Side-chain substitutions in a nanobody directed at ClpS

The target is the ATP-dependent Clp protease adapter ClpS from the Rhizobium/Agrobacterium group: MANGTTVKPKTITTPKLERPKLYKVILFNDDYTPREFVTLVLKVVFRIGEDAGHRVMMTAHRLGSCVVIVCAKDIAETKVTEAMDLAKEAGFPLMFKAEPEE

The starting binder is a 120-residue nanobody: QVQLQESGGGLVQAGGSLRLSCAASGSVSSIELAGWYRQAPGKQRELVAHSALSGTTGYADSVKGRFTISRDNAKNTVYLQMNSLKPEDTAVYYCNAIIILRSGGYGSYWGQGTQVTVSS

This is the structural model for those sequences.
């Protein structure tokens, strides 16, 4: 009798598998913040390399805004706060927001 | 830990020159972005000049052509050469630096300020 336990029992707890609620961190364009400050914030707060950070900045310039990262809510809100605090201390109007990804 | 110390301020006649220095000490791996700010009595602090590690610099319109920011990364020191000074340049000048620490973290640091007074 070939008895294939070919199916690993994924238990009965297959509830509706909902994706974790993720949040977008969005950078908004402004004409006053120096470009090097923007790329530095992207590097040190968001861990985005120079080339990718430049592309984010150019997209925001062209389209008004750009998604920087998508992550869990608490991480997104923490990084937005950190970035905005740097900008406020430096006197720049640089703006980030965390919004649900739908 | 990082400390920034400004020096080079003082009293000078209009048309004169001063050179400010900002020396960073402590756990400095790199000065990623340095800036000179100034604050006159009753006014908000304003950015005067900035210098990125890449070599890119920028200036406020009110000082363009008269002020030059520079840096000596080996000494962790940032300079502001101020030429053709005007009474309107009278302010406390502060340096700010965003620094990557030897630990790998980063911070934003401010000096205590140095007074620049330009008399007519």
């Amino acid at each position: 009798m070939a008895n294939g336990t070919t199916v690993k029992p994924k238990t009965i707890t297959t509830p509706k598998l909902e994706r974790p609620k993720l949040y977008k961190v969005i950078l908004f364009n402004d004409d006053y913040t120096p470009r090097e400050f923007v790329t530095l914030v992207l590097k040190v707060v968001f861990r985005i390399g120079e080339d990718a950070g430049h592309r984010v900045m150019m997209t925001a310039h062209r389209l008004g805004s750009c998604v920087v990262i998508v992550c869990a809510k608490d991480i997104a809100e923490t990084k937005v706060t950190e970035a905005m605090d740097l900008a406020k201390e430096a006197g720049f109007p640089l703006m980030f927001k965390a919004e649900p990804e739908e | 830990q990082v400390q920034l110390q400004e020096s080079g301020g003082g009293l000078v006649q209009a048309g004169g020159s001063l050179r400010l220095s900002c020396a960073a000490s402590g756990s400095v791996s790199s000065i990623e972005l340095a800036g000179w700010y100034r604050q006159a009595p009753g006014k908000q602090r304003e950015l005067v000049a900035h210098s990125a590690l890449s070599g890119t610099t920028g200036y406020a319109d009110s000082v363009k052509g008269r002020f030059t920011i520079s840096r000596d990364n080996a000494k962790n020191t940032v300079y502001l050469q101020m030429n053709s000074l005007k009474p309107e340049d009278t302010a406390v000048y502060y340096c700010n630096a965003i620094i990557i620490l030897r630990s790998g973290g980063y911070g934003s640091y401010w000096g205590q300020g140095t007074q620049v007074t330009v008399s007519s």

The site is largely helical, with a nonpolar surface formed by target P34, F37, L40, V44, V45, L86, A90 and F92, and charges supplied by E36, K43, E82 and E89. The nanobody meets it with all three CDR loops and with framework residues Y37, L47 and W110. Numbering is sequential along each chain and follows no antibody scheme. All structures here are computer models, and all effects on binding are predicted from them rather than measured. Each design is compared with the baseline, the best design up to that point.

The first design makes T56->R in CDR2, where the threonine rests against target E36 and hydrogen-bonds to it. Put simply, the substitution is predicted to make the binder stick more tightly. The arginine still lies against E36 and now forms a salt bridge, so pairing opposite charges is the likely gain. This design becomes the baseline.

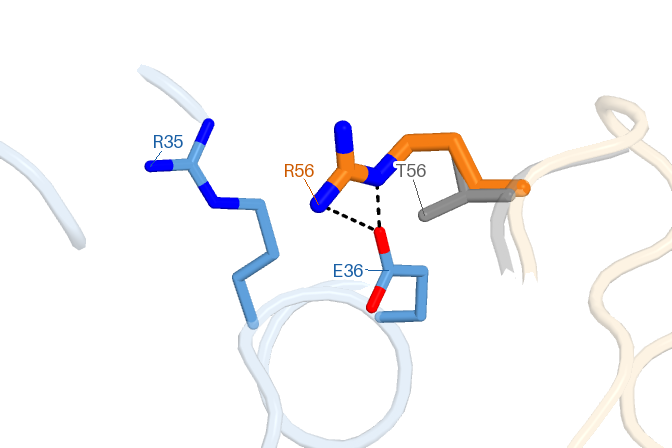
T56->R near target R35 and E36, with the old side chain gray, the new one orange and target residues blue. These views use one predicted model apiece and draw its polar contacts as dashes; the discussion ignores those that don't recur across predictions.

The next design combines E32->N in CDR1 with Y106->F in CDR3. E32 lies against target L40 and forms a salt bridge with K43, while Y106 contacts target V44, E82 and L86 and hydrogen-bonds to E82. According to the prediction, the pair makes the binder far worse at holding the target. No reliable bound arrangement emerges. Losing either the charge or the hydroxyl could be responsible, and the two cannot be separated here.

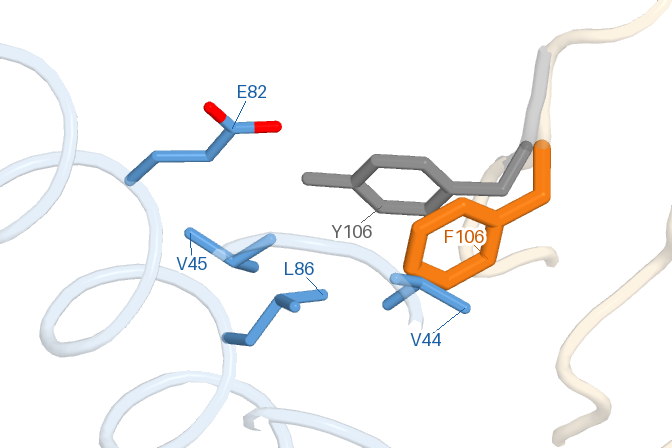
Y106->F, laid onto the earlier design's pose, with target V44, V45, E82 and L86.

A52->G removes a CDR2 methyl group that sits against target E36. The modelled interaction loses strength against the baseline. Glycine only grazes E36, and in this setting nothing appears to make up for the lost contact.

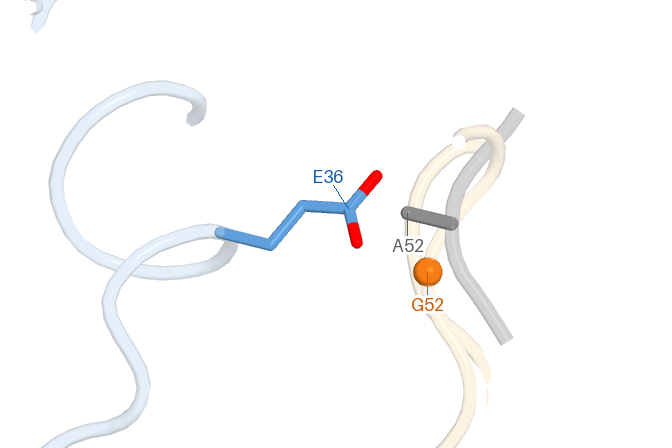
A52->G beside target E36.

S108->T alters a CDR3 serine that hydrogen-bonds to target E89. Predicted binding is weaker. Threonine touches E89 but lacks the hydrogen bond, perhaps because its added methyl group turns the hydroxyl away.

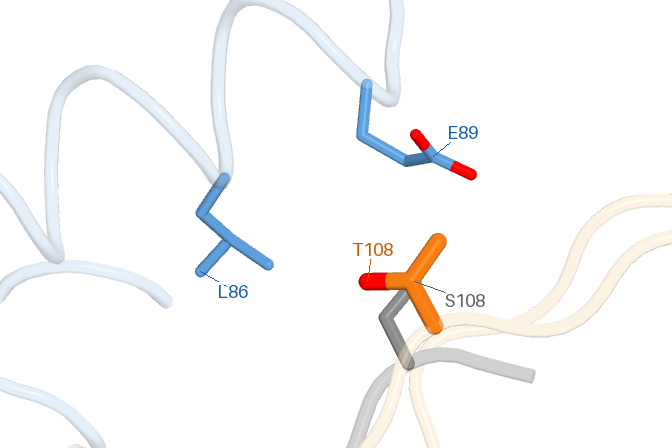
S108->T with target L86 and E89.

Y106->G removes the whole side chain that spans target V44, E82 and L86. This binder is expected to stick far less tightly, and the model cannot place it with confidence. The ring probably anchors CDR3, although glycine may also loosen the loop itself.

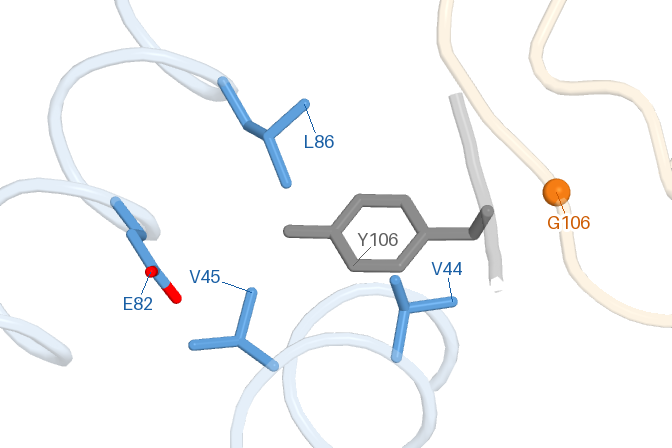
Y106->G with target V44, V45, E82 and L86.

E32->L puts a nonpolar residue in place of the glutamate that touches target L40 and pairs with K43. The prediction has the binder much worse at holding the target, with no dependable pose. Leucine might suit L40 but cannot balance the lysine's charge, which suggests that the salt bridge matters.

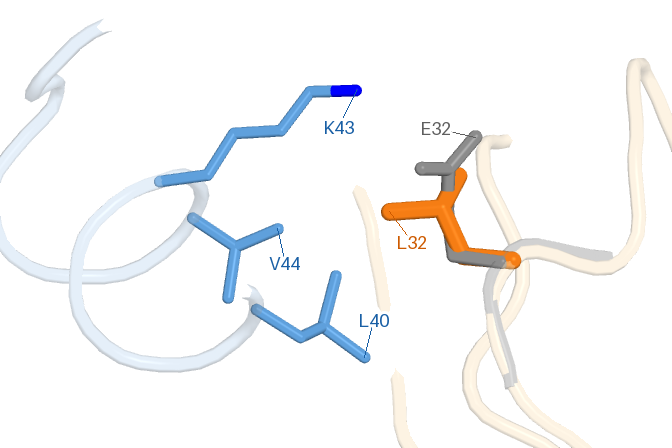
E32->L, laid onto the earlier design's pose, with target L40, K43 and V44.

S108->R replaces the serine bonded to target E89 with a long, positive side chain. The computed interaction loses a great deal of strength, and the binder's placement becomes uncertain. A nearby glutamate is evidently not enough to favor arginine, possibly because there is too little room.

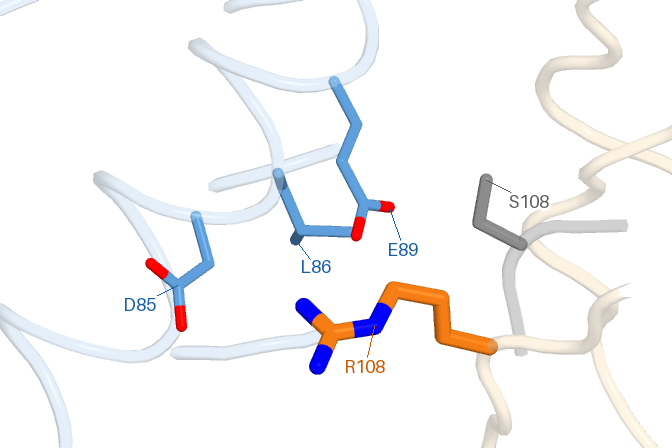
S108->R with target D85, L86 and E89.

L33->T and Y106->K come together. L33, in CDR1, lies on target F37 and L40, and Y106 on target V44, E82 and L86. Binding is predicted to be far weaker, and no convincing complex forms. Both substitutions bring polar groups to largely nonpolar surfaces, so either could account for the loss.

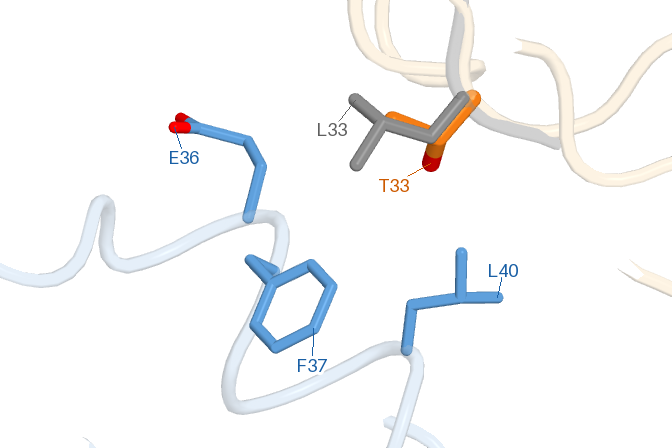
L33->T, laid onto the earlier design's pose, with target E36, F37 and L40.

I100->T and G104->A alter two CDR3 residues, of which the isoleucine just brushes target K43 and the glycine has no consistent target contact. Together they are predicted to make the binder stick less tightly. Neither new residue stays in touch with the target, so the contacts explain little, though the loop's shape may have changed. The baseline still carries only T56->R.

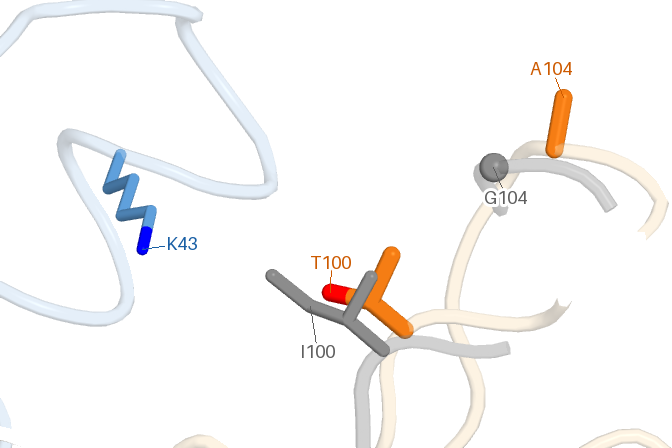
I100->T and G104->A with target K43.

The next design pairs L33->W with R56->T. The leucine touches target F37 and L40, and the arginine forms the salt bridge with target E36. According to the prediction, the binder becomes far better at holding the target. W33 keeps the leucine's partners and extends to target P34, E36 and F92. T56 recovers its hydrogen bond to E36, and binder I100 now rests on target V44. Because R56->T restores the starting residue, this design differs from the start only by W33, which can therefore take the credit. Its broad indole ring probably covers nonpolar surface that leucine cannot reach. This is the new baseline.

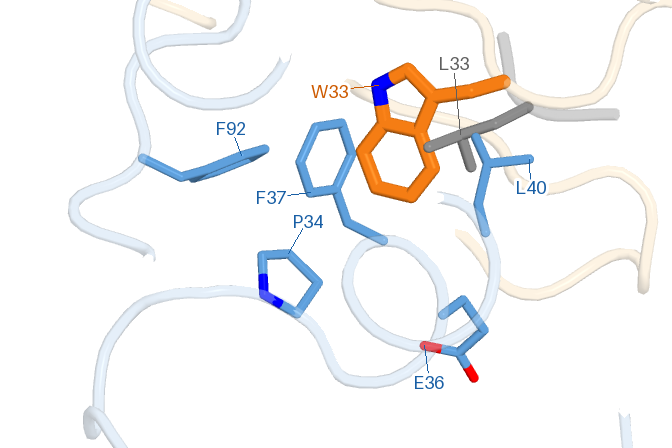
L33->W with target P34, E36, F37, L40 and F92.

I100->V shortens the residue now resting on target V44. The modelled interaction keeps roughly the strength of the baseline. Valine scarcely reaches V44, so that contact seems to contribute little, and I100 is retained.

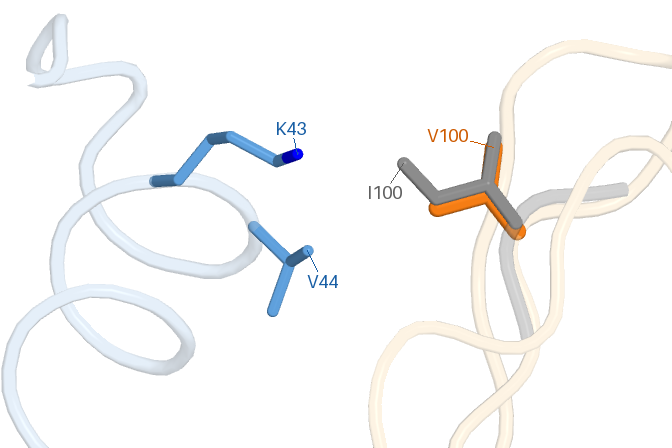
I100->V with target K43 and V44.

H50->F exchanges the CDR2 ring that lies against target P34. Predicted binding is about the same. Phenylalanine keeps the proline contact, suggesting that either flat ring serves, although binder W110 loses its hydrogen bond to target E89. The baseline keeps H50.

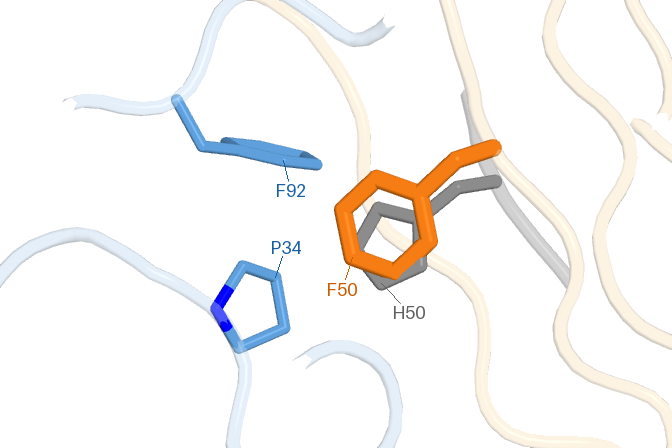
H50->F with target P34 and F92.

Y106->L replaces the tyrosine that, in this baseline, touches target V44 and L86 and hydrogen-bonds to E82. The binder is expected to stick much less tightly. Leucine reaches only V44. Elsewhere, binder T56 loses its hydrogen bond to target E36, and binder I100 and W110 no longer press against target V44 and E89, respectively. A shorter side chain seems unable to span the patch, which may unsettle the whole binder.

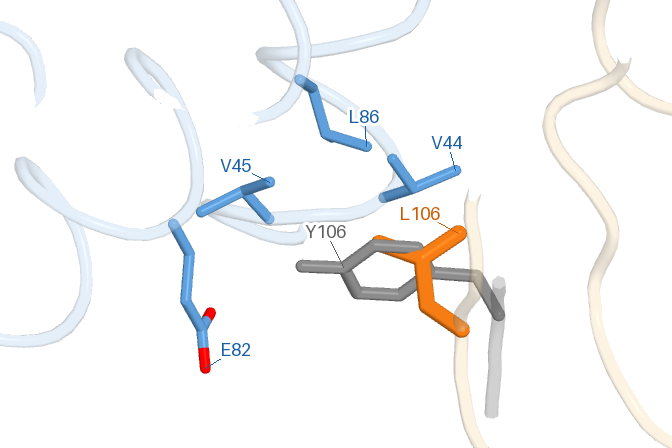
Y106->L with target V44, V45, E82 and L86.

A52->G is now made in the presence of W33 and T56, again removing the methyl group against target E36. The prediction makes this binder better at holding the target. Glycine itself hardly touches E36, but the backbones of binder L53 and S54 gain hydrogen bonds to it, and binder H50 reaches target F92. Glycine probably lets CDR2 settle around the glutamate. The same substitution was unfavorable alongside L33 and R56, so its benefit appears to depend on one or both of those positions. It joins W33 in the baseline.

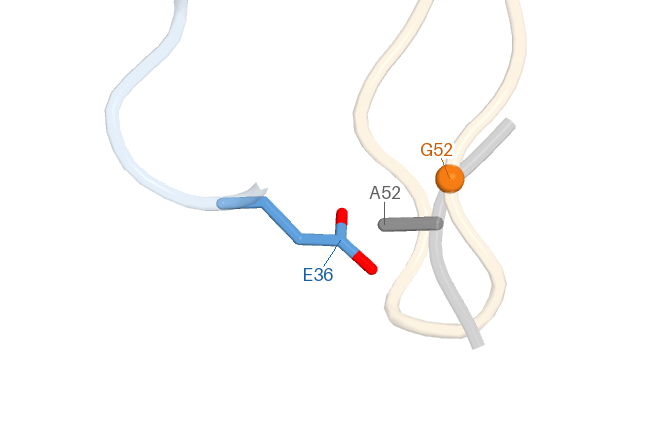
A52->G in the W33 background, beside target E36.

W33->F reduces the ring system that covers target P34, E36, F37, L40 and F92. The computed interaction loses strength against the baseline. Phenylalanine holds F37, L40 and F92 but misses P34 and E36, while binder S54 and T56 lose some of their contact with E36. The larger indole may both cover more surface and help seat CDR2.

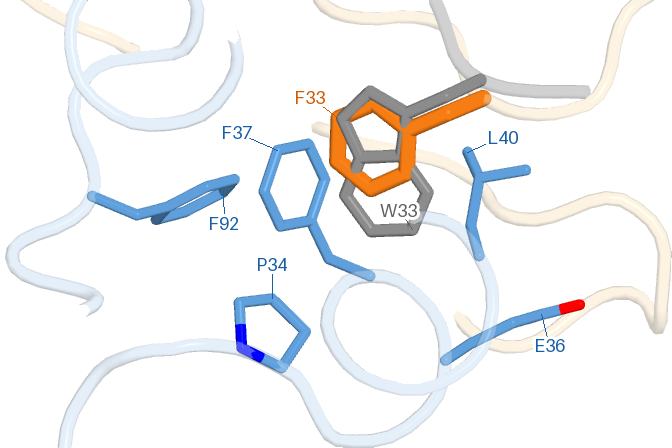
W33->F with target P34, E36, F37, L40 and F92.

W33->L is combined with S54->D. The tryptophan has the same broad footprint, and the serine hydrogen-bonds to target E36 through both backbone and side chain. Predicted binding is far weaker. L33 touches only target E36, F37 and L40, and D54 has no lasting target contact. Binder H50 trades target F92 for contact and a hydrogen bond with E36, binder Y106 regains contact with target E82, and the backbone bonds from binder L53 and T56 to E36 disappear. Reduced coverage and repulsion between D54 and E36 are both plausible causes.

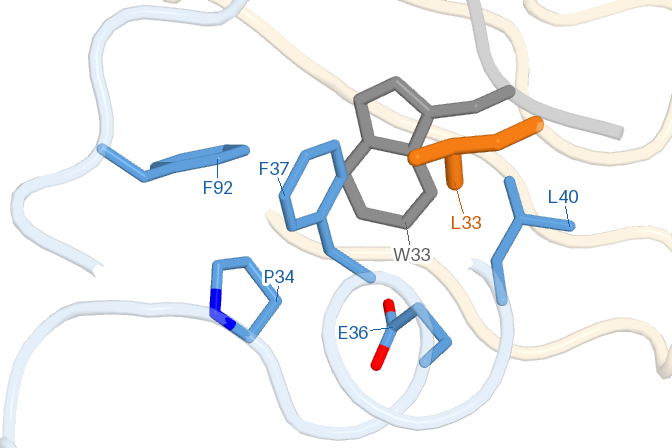
W33->L with target P34, E36, F37, L40 and F92.

Y106->L is made in the G52 baseline, where the tyrosine touches target V44 and L86 without bonding to E82. Put simply, the model has this binder sticking far less tightly. Leucine again keeps only V44, binder H50 leaves target F92, and binder S54 no longer packs against target E36. With no E82 bond to lose, the result points to the ring's size and reach as important in themselves.

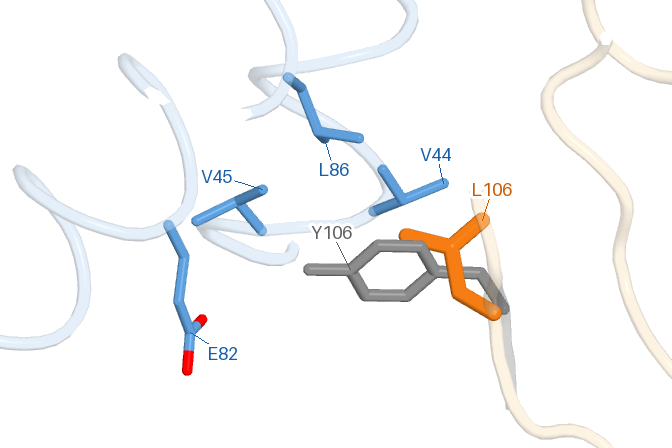
Y106->L in the G52 background, with target V44, V45, E82 and L86.

Y106->I and S108->Y change the tyrosine on target V44 and L86 and the serine bonded to target E89. According to the prediction, they leave the binder much worse at holding the target. I106 touches only V44, while Y108 lies against L86 and E89 and hydrogen-bonds to the target backbone at E89 and A90. Binder W33, L47 and W110 lose their packing against target L40, F92 and E89, respectively. The new contacts may come at the cost of displacing the binder, but neither substitution can be blamed alone.

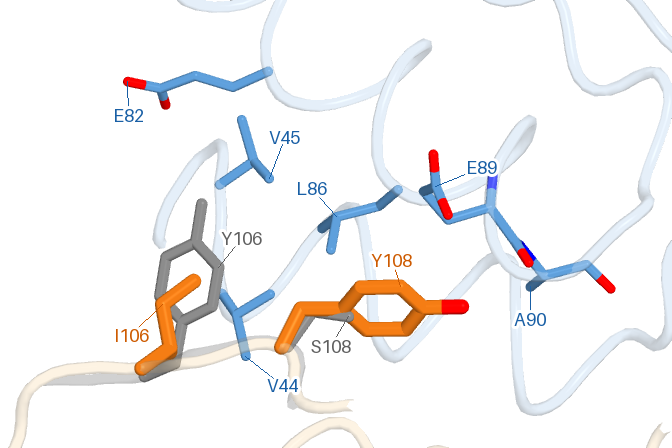
Y106->I and S108->Y with target V44, V45, E82, L86, E89 and A90.

The best design overall carries L33->W and A52->G, has a confidently modelled interface, and is predicted to bind far more strongly than the start: QVQLQESGGGLVQAGGSLRLSCAASGSVSSIEWAGWYRQAPGKQRELVAHSGLSGTTGYADSVKGRFTISRDNAKNTVYLQMNSLKPEDTAVYYCNAIIILRSGGYGSYWGQGTQVTVSS

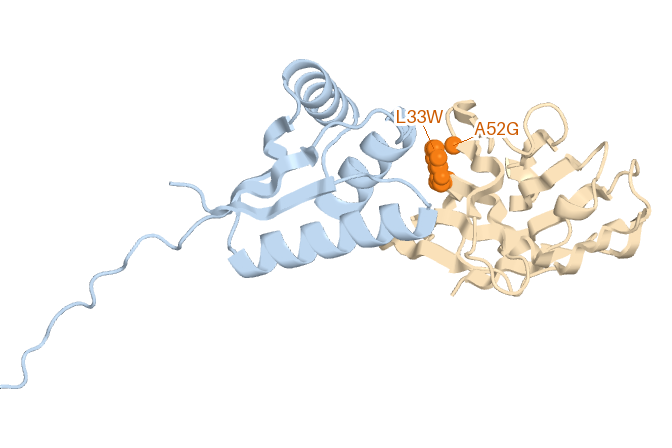
The final complex, with the target pale blue, the binder pale orange and side chains that differ from the start as orange spheres.

For this target, the predictions favor large aromatic residues at two binder positions: tryptophan at 33, reaching across target P34, F37, L40 and F92, and tyrosine at 106, spanning target V44 and L86. Around them, they favor glutamate at 32 opposite target K43 and a small serine at 108 bonded to target E89. With W33 and T56 present, glycine at 52 is preferred, apparently letting binder L53, S54 and T56 surround target E36 with hydrogen bonds. Binder Y37, L47, I98 and W110 complete the interface but remain untested, while position 50 tolerates phenylalanine and position 100 valine.

The predictions argue against shrinking residues 33 or 106, removing the charge at 32 and enlarging residue 108. An acidic residue at 54, beside target E36, is also suspect, although it appears only in combination. Arginine is favored at 56 in the starting design and disfavored at 108, so an opposite charge on the target is no guarantee of a predicted gain.